Design review of an antibody Fv against ZapA

A lysine lying amid tyrosines and acidic side chains marked this largely helical site on the cell division protein ZapA from Balneolaceae. Every judgment of binding here came from prediction, and the structures too were computed rather than measured.

Target sequence: MKSVKVTILGKQYPLKVEDSEEETIKRIARYVDDKFRQYKQELNKQPDTTVMSLAALAIAEELFEERKQNRELNQQEEKVMKEVNESLDDFVDEITS

Starting Fv: VH: QVQLQESGPGLVKPSETLSLTCTVSGFSISLADVHWVRQAPGKGLEWLGVIIVLGATRYNTPFTSRLTISVDTSKNQFSLKLSSVTAADTAVYYCARELFGYFAHWGQGTLVTVSS VL: EIVLTQSPDFQSVTPKEKVTITCRASQSVSDYLHWYQQKPDQSPKLLIKHASTLASGIPSRFSGSGSGTDFTLTINSLEAEDAATYYCQQGKTLPVTFGQGTKLEIK

The predicted pose of the binder on its target:
């Protein structure tokens, strides 16, 4: 076990991980930070919590798409994503009105 | 099954506005990061811009004054408008869906020729 | 802006030979470096994502390696259908950039 510091939106977080997981957790944190930074720059009129929530949803959509391409997704996961997309459309309309 | 398809006029006169649509299916139009990329005949690939959630856009620097990318979620369409075109804007135009920094899905492309 | 420089620009290759194409980034892109194949009158096709991961449906004769600034696409035992133009692309930083391309022809 070792402490690995990762940086997200300029703030450092110590994570306790197995030694073999250090490079993996750094790559995960880098991807998350890159997505958050991009969305914060492009959505600069929105609160940080909204930006982070939307970026997290986008990351989850990418994950479900990758799983579908690997033929591991089932009909239930596709139904959930449809419902999330419909709810997101309502949310987007609300915060832009 | 993910699909993207570009459409628009194949011929545009100089100084006019090039207007294209990208009709999509099989993915979340509200959450997707969709990019436009073009390729002049016999040349390499040139990134034009991206649209993300809430319709926020980022354009490549040479195009910031001439380019508009937009989305209409009710029609499952992304649009590109490029104003004041010249012969240098003659190219095949692609829309592409990004996943994790790479372009997994591309439209077939549409050739736009700028000519008198 | 991150500039991607491919080498060579052009290569004429005998079938069954090994082909190596390099891509050098002007600054680190971590593993956000991807490879595409493009045949005449077709859209680019994803070959390798994140430096070394084969995209779905891509033959195992294709491989990628590298991290940071120096990346390599390798085709082991070239086949005739591999005649195409190959592009690297970075997805770490906007603007998205592509290498200038490497055209492979069959002798």
């Amino acid at each position: 076990m070792k402490s690995v510091k990762v940086t997200i939106l300029g703030k450092q977080y110590p994570l306790k991980v197995e030694d073999s997981e250090e490079e993996t957790i750094k790559r995960i944190a880098r991807y998350v930070d890159d997505k958050f930074r991009q969305y914060k720059q492009e959505l600069n009129k929105q609160p940080d919590t909204t930006v982070m929530s939307l970026a997290a949803l986008a990351i989850a959509e990418e994950l479900f798409e990758e799983r579908k391409q690997n033929r591991e997704l089932n009909q239930q996961e596709e139904k959930v994503m449809k419902e999330v997309n419909e709810s997101l459309d309502d949310f987007v309309d609300e915060i832009t009105s | 099954q993910v699909q993207l398809q570009e459409s628009g006029p194949g011929l545009v006169k100089p100084s006019e506005t090039l207007s294209l649509t990208c009709t999509v299916s099989g993915f979340s139009i509200s959450l997707a990061d969709v990019h436009w990329v073009r390729q002049a005949p016999g040349k390499g690939l040139e990134w034009l811009g991206v649209i993300i959630v809430l319709g926020a856009t980022r354009y490549n620097t040479p195009f910031t004054s001439r380019l508009t990318i937009s989305v209409d979620t009710s029609k499952n369409q992304f649009s590109l408008k490029l104003s004041s075109v010249t012969a240098a804007d003659t190219a095949v135009y692609y829309c592409a869906r990004e996943l994790f920094g790479y372009f997994a899905h591309w439209g077939q492309g549409t050739l736009v020729t700028v000519s008198s | 802006e991150i500039v991607l420089t491919q080498s060579p620009d052009f290569q004429s290759v005998t079938p069954k030979e090994k082909v190596t194409i390099t891509c050098r980034a002007s600054q680190s892109v971590s593993d956000y470096l991807h490879w595409y194949q493009q045949k005449p009158d077709q859209s680019p096709k994803l070959l390798i994502k994140h430096a070394s991961t084969l995209a779905s449906g891509i033959p195992s004769r294709f491989s990628g390696s590298g991290s940071g600034t120096d990346f390599t696409l390798t085709i082991n035992s070239l086949e005739a259908e591999d005649a195409a133009t190959y592009y690297c692309q970075q997805g770490k930083t906007l603007p998205v950039t592509f290498g200038q391309g490497t055209k492979l022809e069959i002798k």

Numbering ran sequentially along each chain, without an antibody scheme. The lysine, target Lys35, began in a salt bridge with heavy Asp33. Heavy CDR2 covered target Tyr39, Leu43 and Leu54, while heavy CDR3 faced a run of target glutamates. The starting Fv served as the first lead.

The first mutant combined heavy Ser28Ala and Leu31Phe. Both original residues lay against target Glu61, and the leucine also met Leu57. It looked like a far worse predicted binder than the current lead. No reliable pose emerged, so neither change could be singled out.

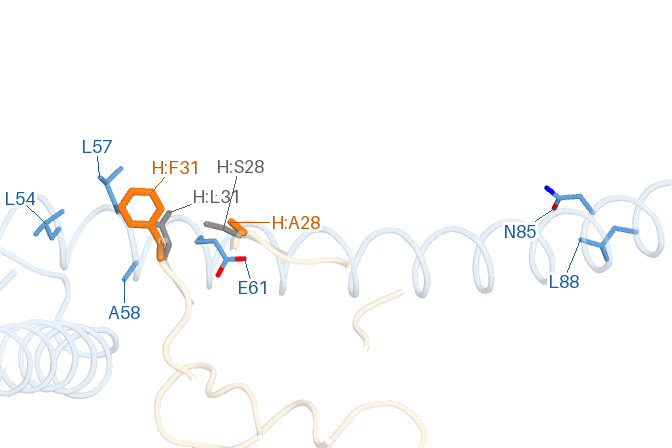
Heavy Leu31Phe and Ser28Ala near target Leu57 and Glu61, with old side chains gray, new ones orange and target residues blue. Only one of the repeated predictions is pictured each time, with dashes for its possible hydrogen bonds; the description keeps to bonds found in a majority of the models.

Heavy Phe100Ile replaced a ring touching target Tyr31, Glu62, Leu63 and Glu66, while light Asp31Tyr replaced a salt-bridge partner of target Arg27. When both were introduced, predicted binding was greatly weakened. The model settled on no dependable arrangement, leaving the cause open.

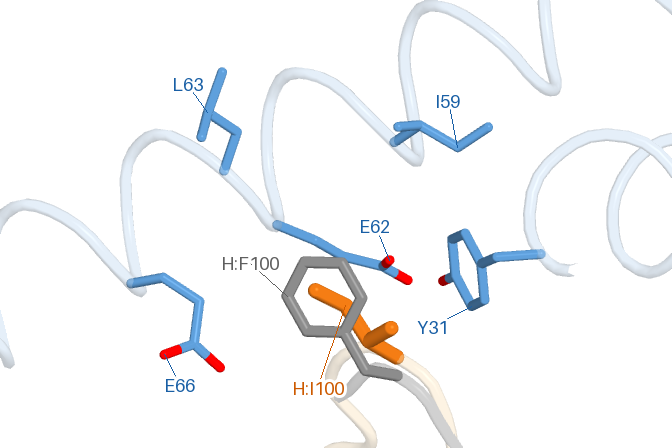
Heavy Phe100Ile among target Tyr31, Glu62, Leu63 and Glu66.

Heavy Ser30Val altered a residue without steady contact, and heavy Asp33Glu lengthened the acid that engaged target Lys35 and Tyr39. Their effect was to reduce predicted binding. The glutamate kept the same partners and the valine found none, so the contacts did not explain the loss.

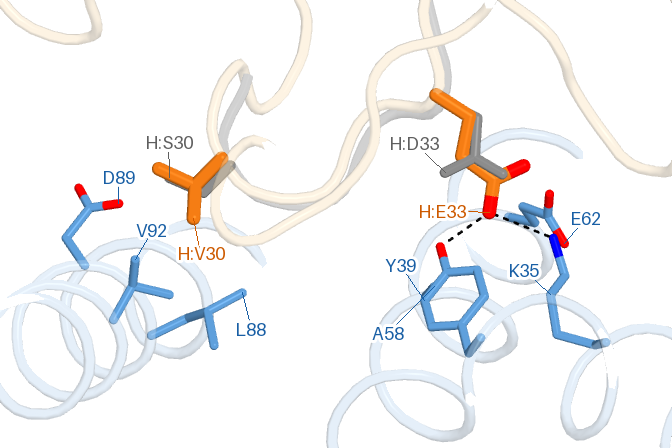
Heavy Asp33Glu and Ser30Val with target Lys35, Tyr39 and Glu62.

Heavy Leu31Ile, at the contact with target Leu57 and Glu61, came with light Asp31Tyr, at the bridge to target Arg27. Once these changes were made, the modelled interaction was severely undermined. There was no trustworthy structure to interpret.

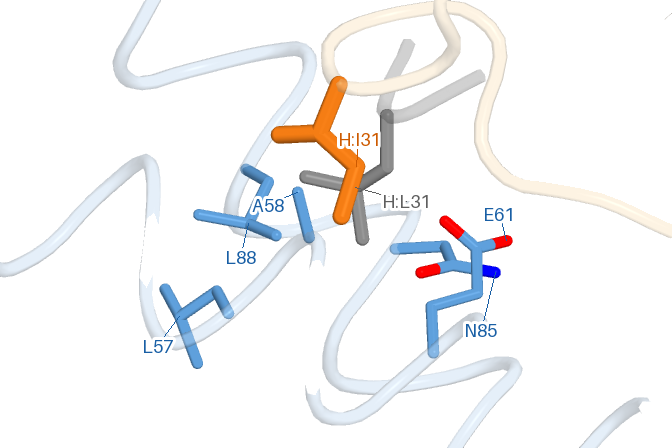
Heavy Leu31Ile beside target Leu57, Ala58 and Glu61.

Heavy Val53Pro changed a residue resting on target Tyr39 and Leu54, and light Ser56Tyr changed one with no lasting partner. The complex was predicted to form about as readily as before. Proline kept the valine's contacts, the new tyrosine reached target Gln69 and Leu73, and heavy Tyr102 gained a hydrogen bond to target Glu62. Packing lost at target Glu61 and Glu65 may have offset this, and the lead stayed unchanged.

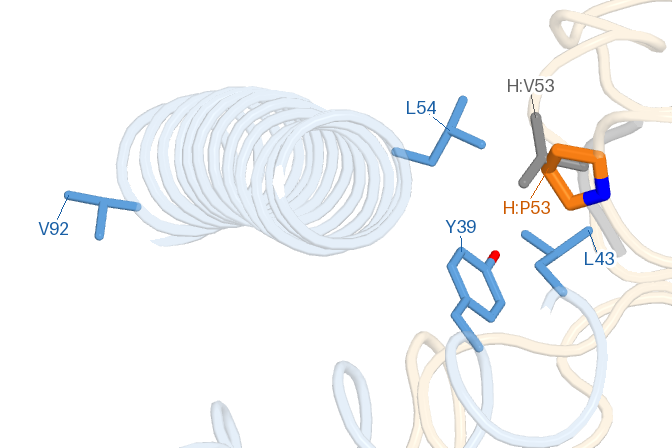
Heavy Val53Pro with target Tyr39, Leu43 and Leu54.

Heavy Leu31Ile, against target Leu57 and Glu61, was next paired with light Ser56Tyr at the unengaged serine. This mutant looked like a worse binder in the prediction. Isoleucine retained both contacts, and tyrosine hydrogen-bonded to target Glu66 while touching Gln69 and Asn70. Those contacts gave no clear reason, though isoleucine's branching may have fitted less well.

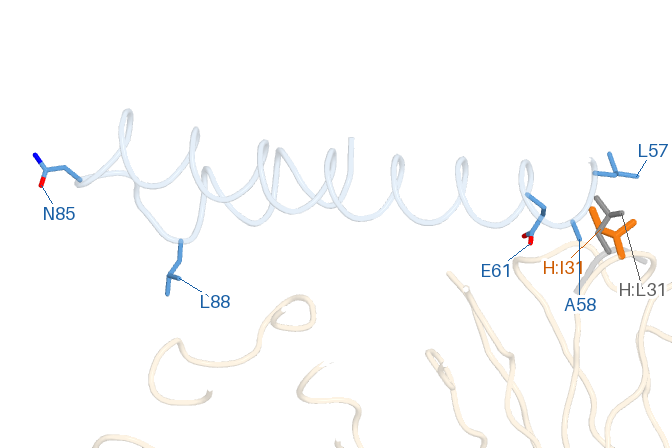
Heavy Leu31Ile facing target Leu57 and Glu61.

Heavy Ser28Gln and Ile52Pro altered contacts with target Glu61 and with target Tyr39 and Glu42, respectively. With both introduced, computed binding fell sharply and the pose became uncertain. Proline may have distorted the start of heavy CDR2, but it was not tested alone.

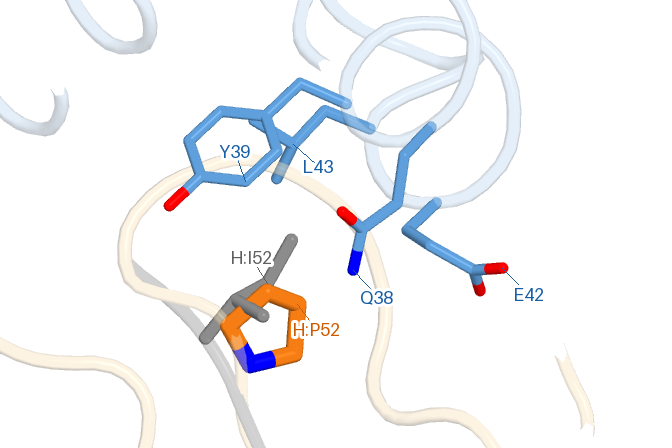
Heavy Ile52Pro, laid onto the lead's pose, near target Tyr39 and Glu42.

Heavy Leu31Asn and Leu54His replaced two leucines, the first on target Leu57 and Glu61, the second on target Leu43, Gln46 and Leu54. The result was a large reduction in predicted binding, with no reliable placement. More polar side chains plausibly suited the target's leucines poorly.

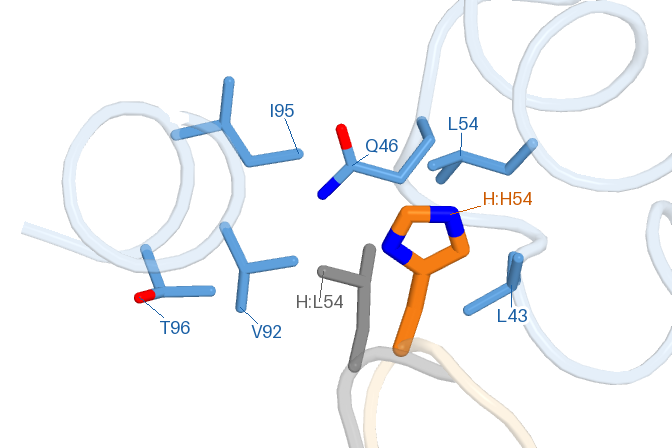
Heavy Leu54His, laid onto the lead's pose, near target Leu43, Gln46 and Leu54.

Heavy Ser28Tyr and Ile52Gly revisited the serine on target Glu61 and the isoleucine on target Tyr39 and Glu42. Once they were made, the predicted interaction was badly undermined and its geometry unresolved. Glycine, like proline, may have deprived the loop of the isoleucine's packing.

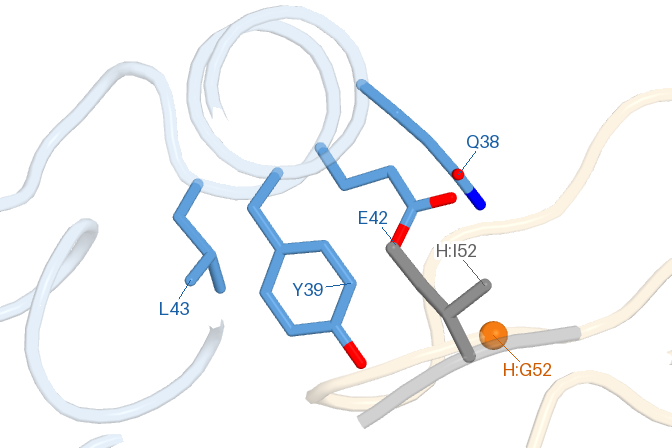
Heavy Ile52Gly beside target Tyr39, Glu42 and Leu43.

Heavy Leu54Trp enlarged the residue on target Leu43, Gln46 and Leu54, while heavy Phe100Thr shrank the one on target Tyr31 and Leu63. The complex was expected to form far less readily. Crowding at one site or lost nonpolar surface at the other was possible, but no credible pose distinguished them.

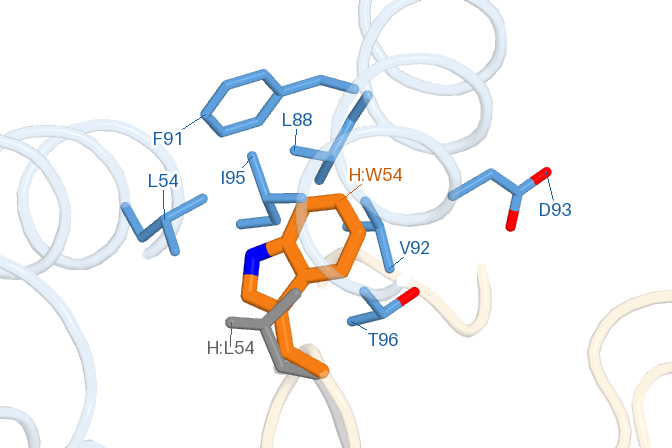
Heavy Leu54Trp, laid onto the lead's pose, near target Leu54, Val92 and Ile95.

Heavy Leu99Arg replaced a leucine lying across target Glu62 and Glu65, and light Pro95Arg replaced a proline with no steady contact. The mutant looked like a worse predicted binder than the current lead. Heavy Arg99 formed salt bridges with target Glu65 and Glu66, while light Arg95 found no partner. The bridges may not have repaid the cost of desolvating a charge, or light CDR3 may have tolerated arginine poorly.

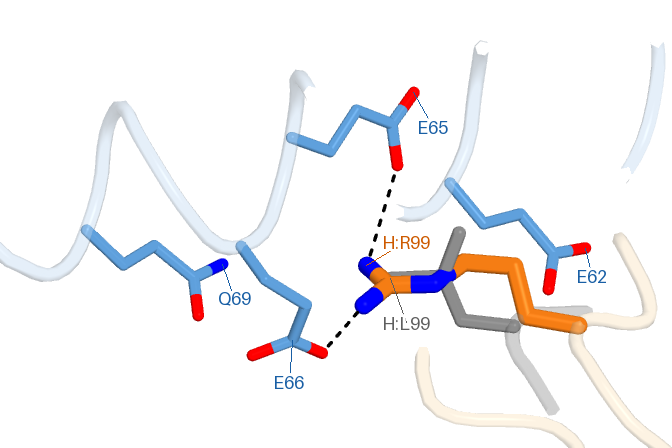
Heavy Leu99Arg among target Glu62, Glu65 and Glu66.

Heavy Ser30Thr, at a position without steady contact, accompanied heavy Ala56His, where alanine met target Glu42 and Leu43. When these entered the lead, modelled binding was much weakened. No firm pose remained, perhaps because histidine needed more room than was available.

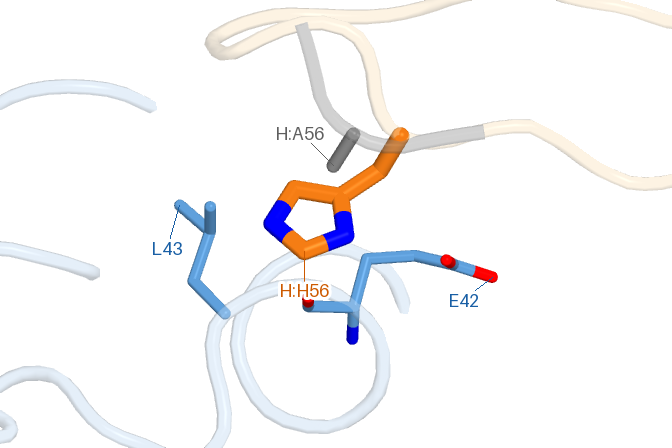
Heavy Ala56His beside target Glu42 and Leu43.

Heavy Val53Pro, on target Tyr39 and Leu54, was combined with heavy Phe100Ile, where the ring touched target Tyr31, Glu62, Leu63 and Glu66. What this pair did to predicted binding was improve it, and the mutant became the current lead. Proline held the same partners. Isoleucine kept target Tyr31 and Glu62 but traded the others for Lys35, Ala58 and Ile59, suggesting a snugger seat between the helices. Heavy Tyr102 again hydrogen-bonded to target Glu62. Neither change had yielded a gain with its earlier partner, so the credit belonged to the pair.

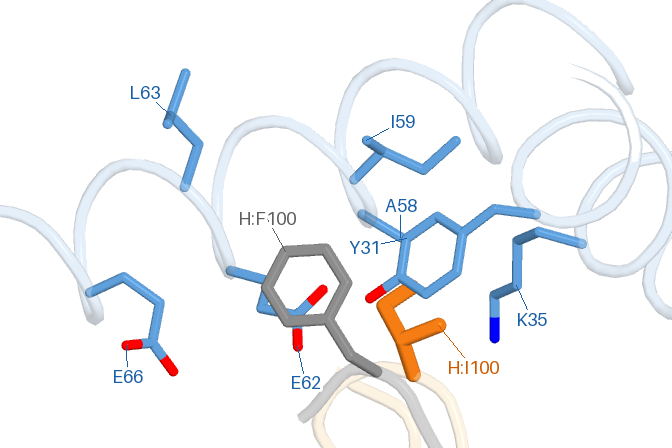
Heavy Phe100Ile among target Tyr31, Lys35, Ala58, Ile59 and Glu62.

Light Tyr32Ile replaced a ring that touched and hydrogen-bonded to target Asp34, and light Lys49His replaced a framework lysine bridging to target Glu66. With these made, the computed interaction was heavily undermined and no dependable pose survived. Losing either polar link could have been responsible.

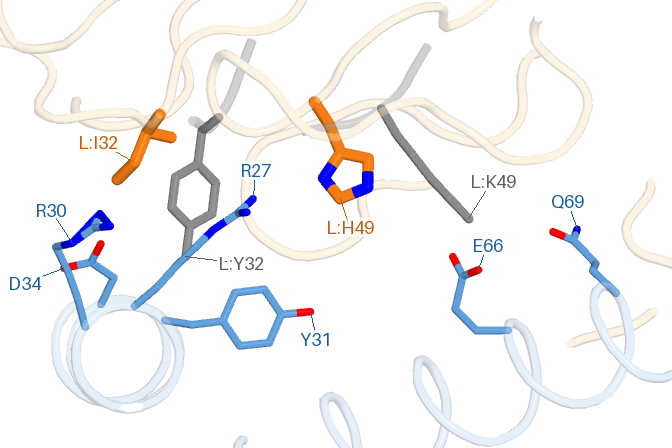
Light Tyr32Ile and Lys49His with target Tyr31, Asp34 and Glu66.

Light Asp31Tyr and Ser56Tyr were then tried together. In the current lead, the aspartate bridged to target Arg27 and Arg30, and the serine touched target Gln69. The complex was predicted to form more readily, and both changes were carried forward. Light Tyr31 lay against target Arg27, while light Tyr56 met target Gln69 and hydrogen-bonded to Glu72. Broader contact at the edges may have helped. Both changes had appeared in poorer mutants, so their value apparently depended on the surrounding sequence.

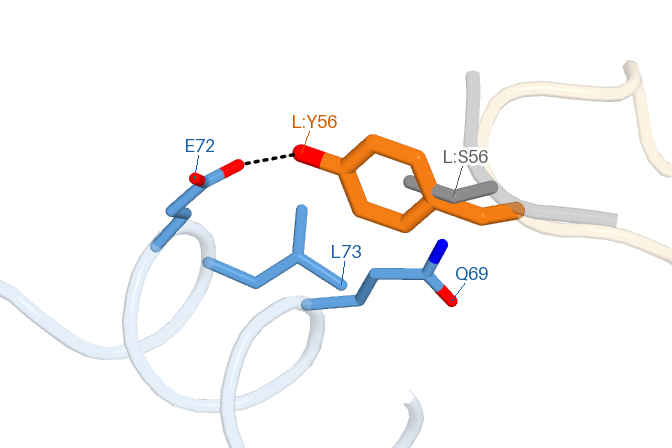
Light Ser56Tyr near target Gln69, Glu72 and Leu73.

Heavy Asp33Asn neutralized the partner of target Lys35 and Tyr39, while light Tyr31Asp reverted the ring on target Arg27. This looked like a worse predicted binder than the current lead and was set aside. Asparagine kept target Tyr39 but lost the bridge to Lys35, and light Asp31 regained its bridge to target Arg27. The lost charge pair was a likely cost, though the reversion could have contributed.

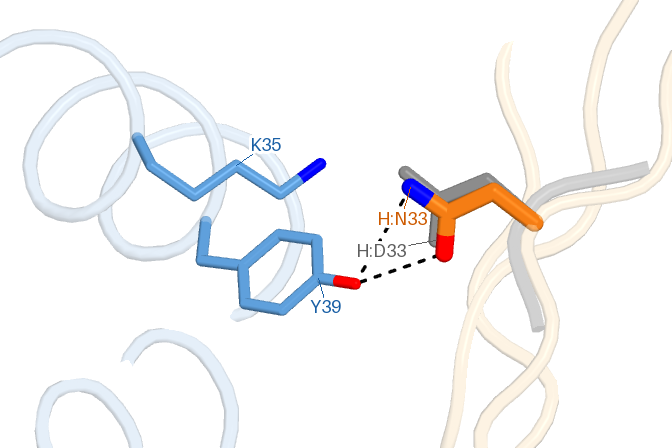
Heavy Asp33Asn with target Lys35 and Tyr39.

Heavy Pro53Tyr and Leu99Arg changed the residues on target Tyr39 and Leu54 and on target Glu62 and Glu65, respectively. When they were introduced, predicted binding weakened greatly, without a convincing pose. Tyrosine may have been too large for a space that accepted valine and proline, and the arginine had already featured in a loss.

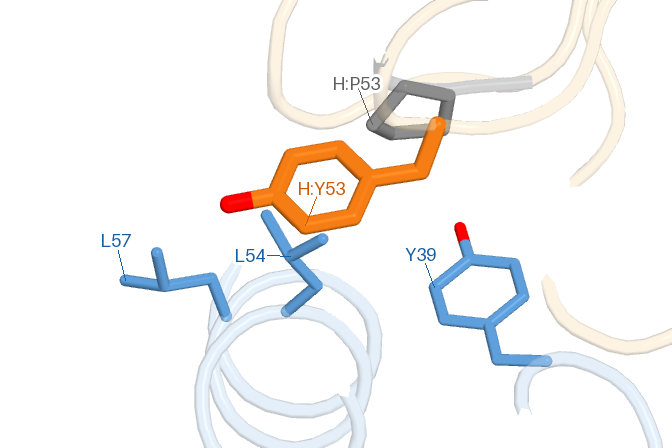
Heavy Pro53Tyr, laid onto the lead's pose, near target Tyr39, Leu54 and Leu57.

Light Ser30Asp and Pro95Gln changed two residues that had no steady target contact. Their effect was to improve predicted binding, and both were kept. Glutamine made no lasting contact, and aspartate sat near the like charge of target Asp34. However, light Gly91 and Lys92 gained backbone hydrogen bonds to target Gln38, and light Leu94 settled against it again. Replacing proline may have let light CDR3 shift. The earlier mutant with arginine there had gained the light Lys92 bond too yet fared worse, so that bond alone did not ensure a gain.

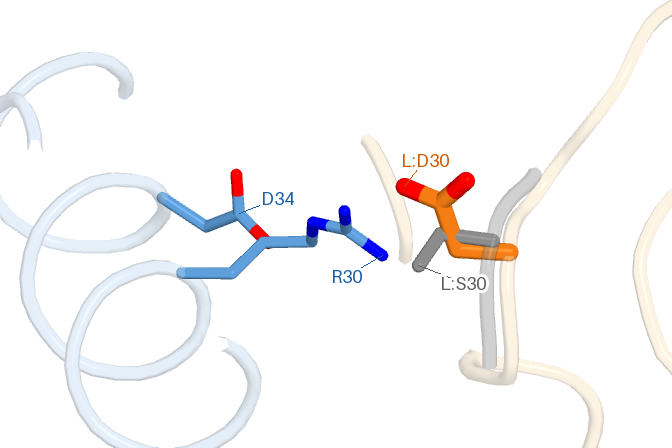
Light Ser30Asp near target Arg30 and Asp34.

This mutant was the best design overall, carrying heavy Val53Pro and Phe100Ile with light Ser30Asp, Asp31Tyr, Ser56Tyr and Pro95Gln. Its predicted binding was far better than that of the starting Fv, with moderate confidence in the modelled interface.

Final Fv: VH: QVQLQESGPGLVKPSETLSLTCTVSGFSISLADVHWVRQAPGKGLEWLGVIIPLGATRYNTPFTSRLTISVDTSKNQFSLKLSSVTAADTAVYYCARELIGYFAHWGQGTLVTVSS VL: EIVLTQSPDFQSVTPKEKVTITCRASQSVDYYLHWYQQKPDQSPKLLIKHASTLAYGIPSRFSGSGSGTDFTLTINSLEAEDAATYYCQQGKTLQVTFGQGTKLEIK

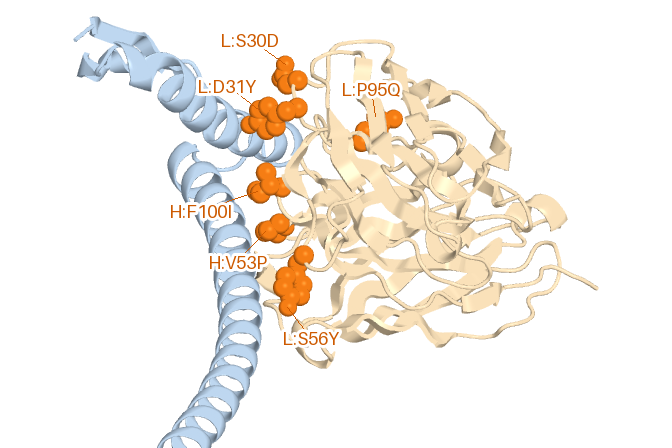
The whole final complex, with the target pale blue, the binder pale orange and side chains that differ from the start as orange spheres.

The predictions favored compact nonpolar side chains over target Tyr39, Glu42, Leu43 and Leu54, supplied by heavy Ile52, Pro53, Leu54 and Ala56, with heavy Leu31 on target Leu57. They favored a short acid at heavy 33 to engage target Lys35 and Tyr39 and, alongside heavy Pro53, isoleucine at heavy 100 between target Tyr31 and Ile59. The target's acidic stretch from Glu61 to Glu66 was met by heavy Arg97, Leu99 and Tyr102 and by light Lys49. Elsewhere, the preferred design had light Tyr32 and Lys92 on target Asp34, the light CDR3 backbone on target Gln38, and tyrosines at light 31 and 56 once the heavy changes were in place.

The predictions went against mutants that put bulky rings into heavy CDR2, replaced heavy Leu31 or Ile52, lengthened or neutralized heavy Asp33, placed arginine at heavy 99, or removed light Tyr32 and Lys49 together. Because every mutant carried two changes, these preferences applied to combinations, and an added salt bridge or hydrogen bond was no guarantee of better predicted binding.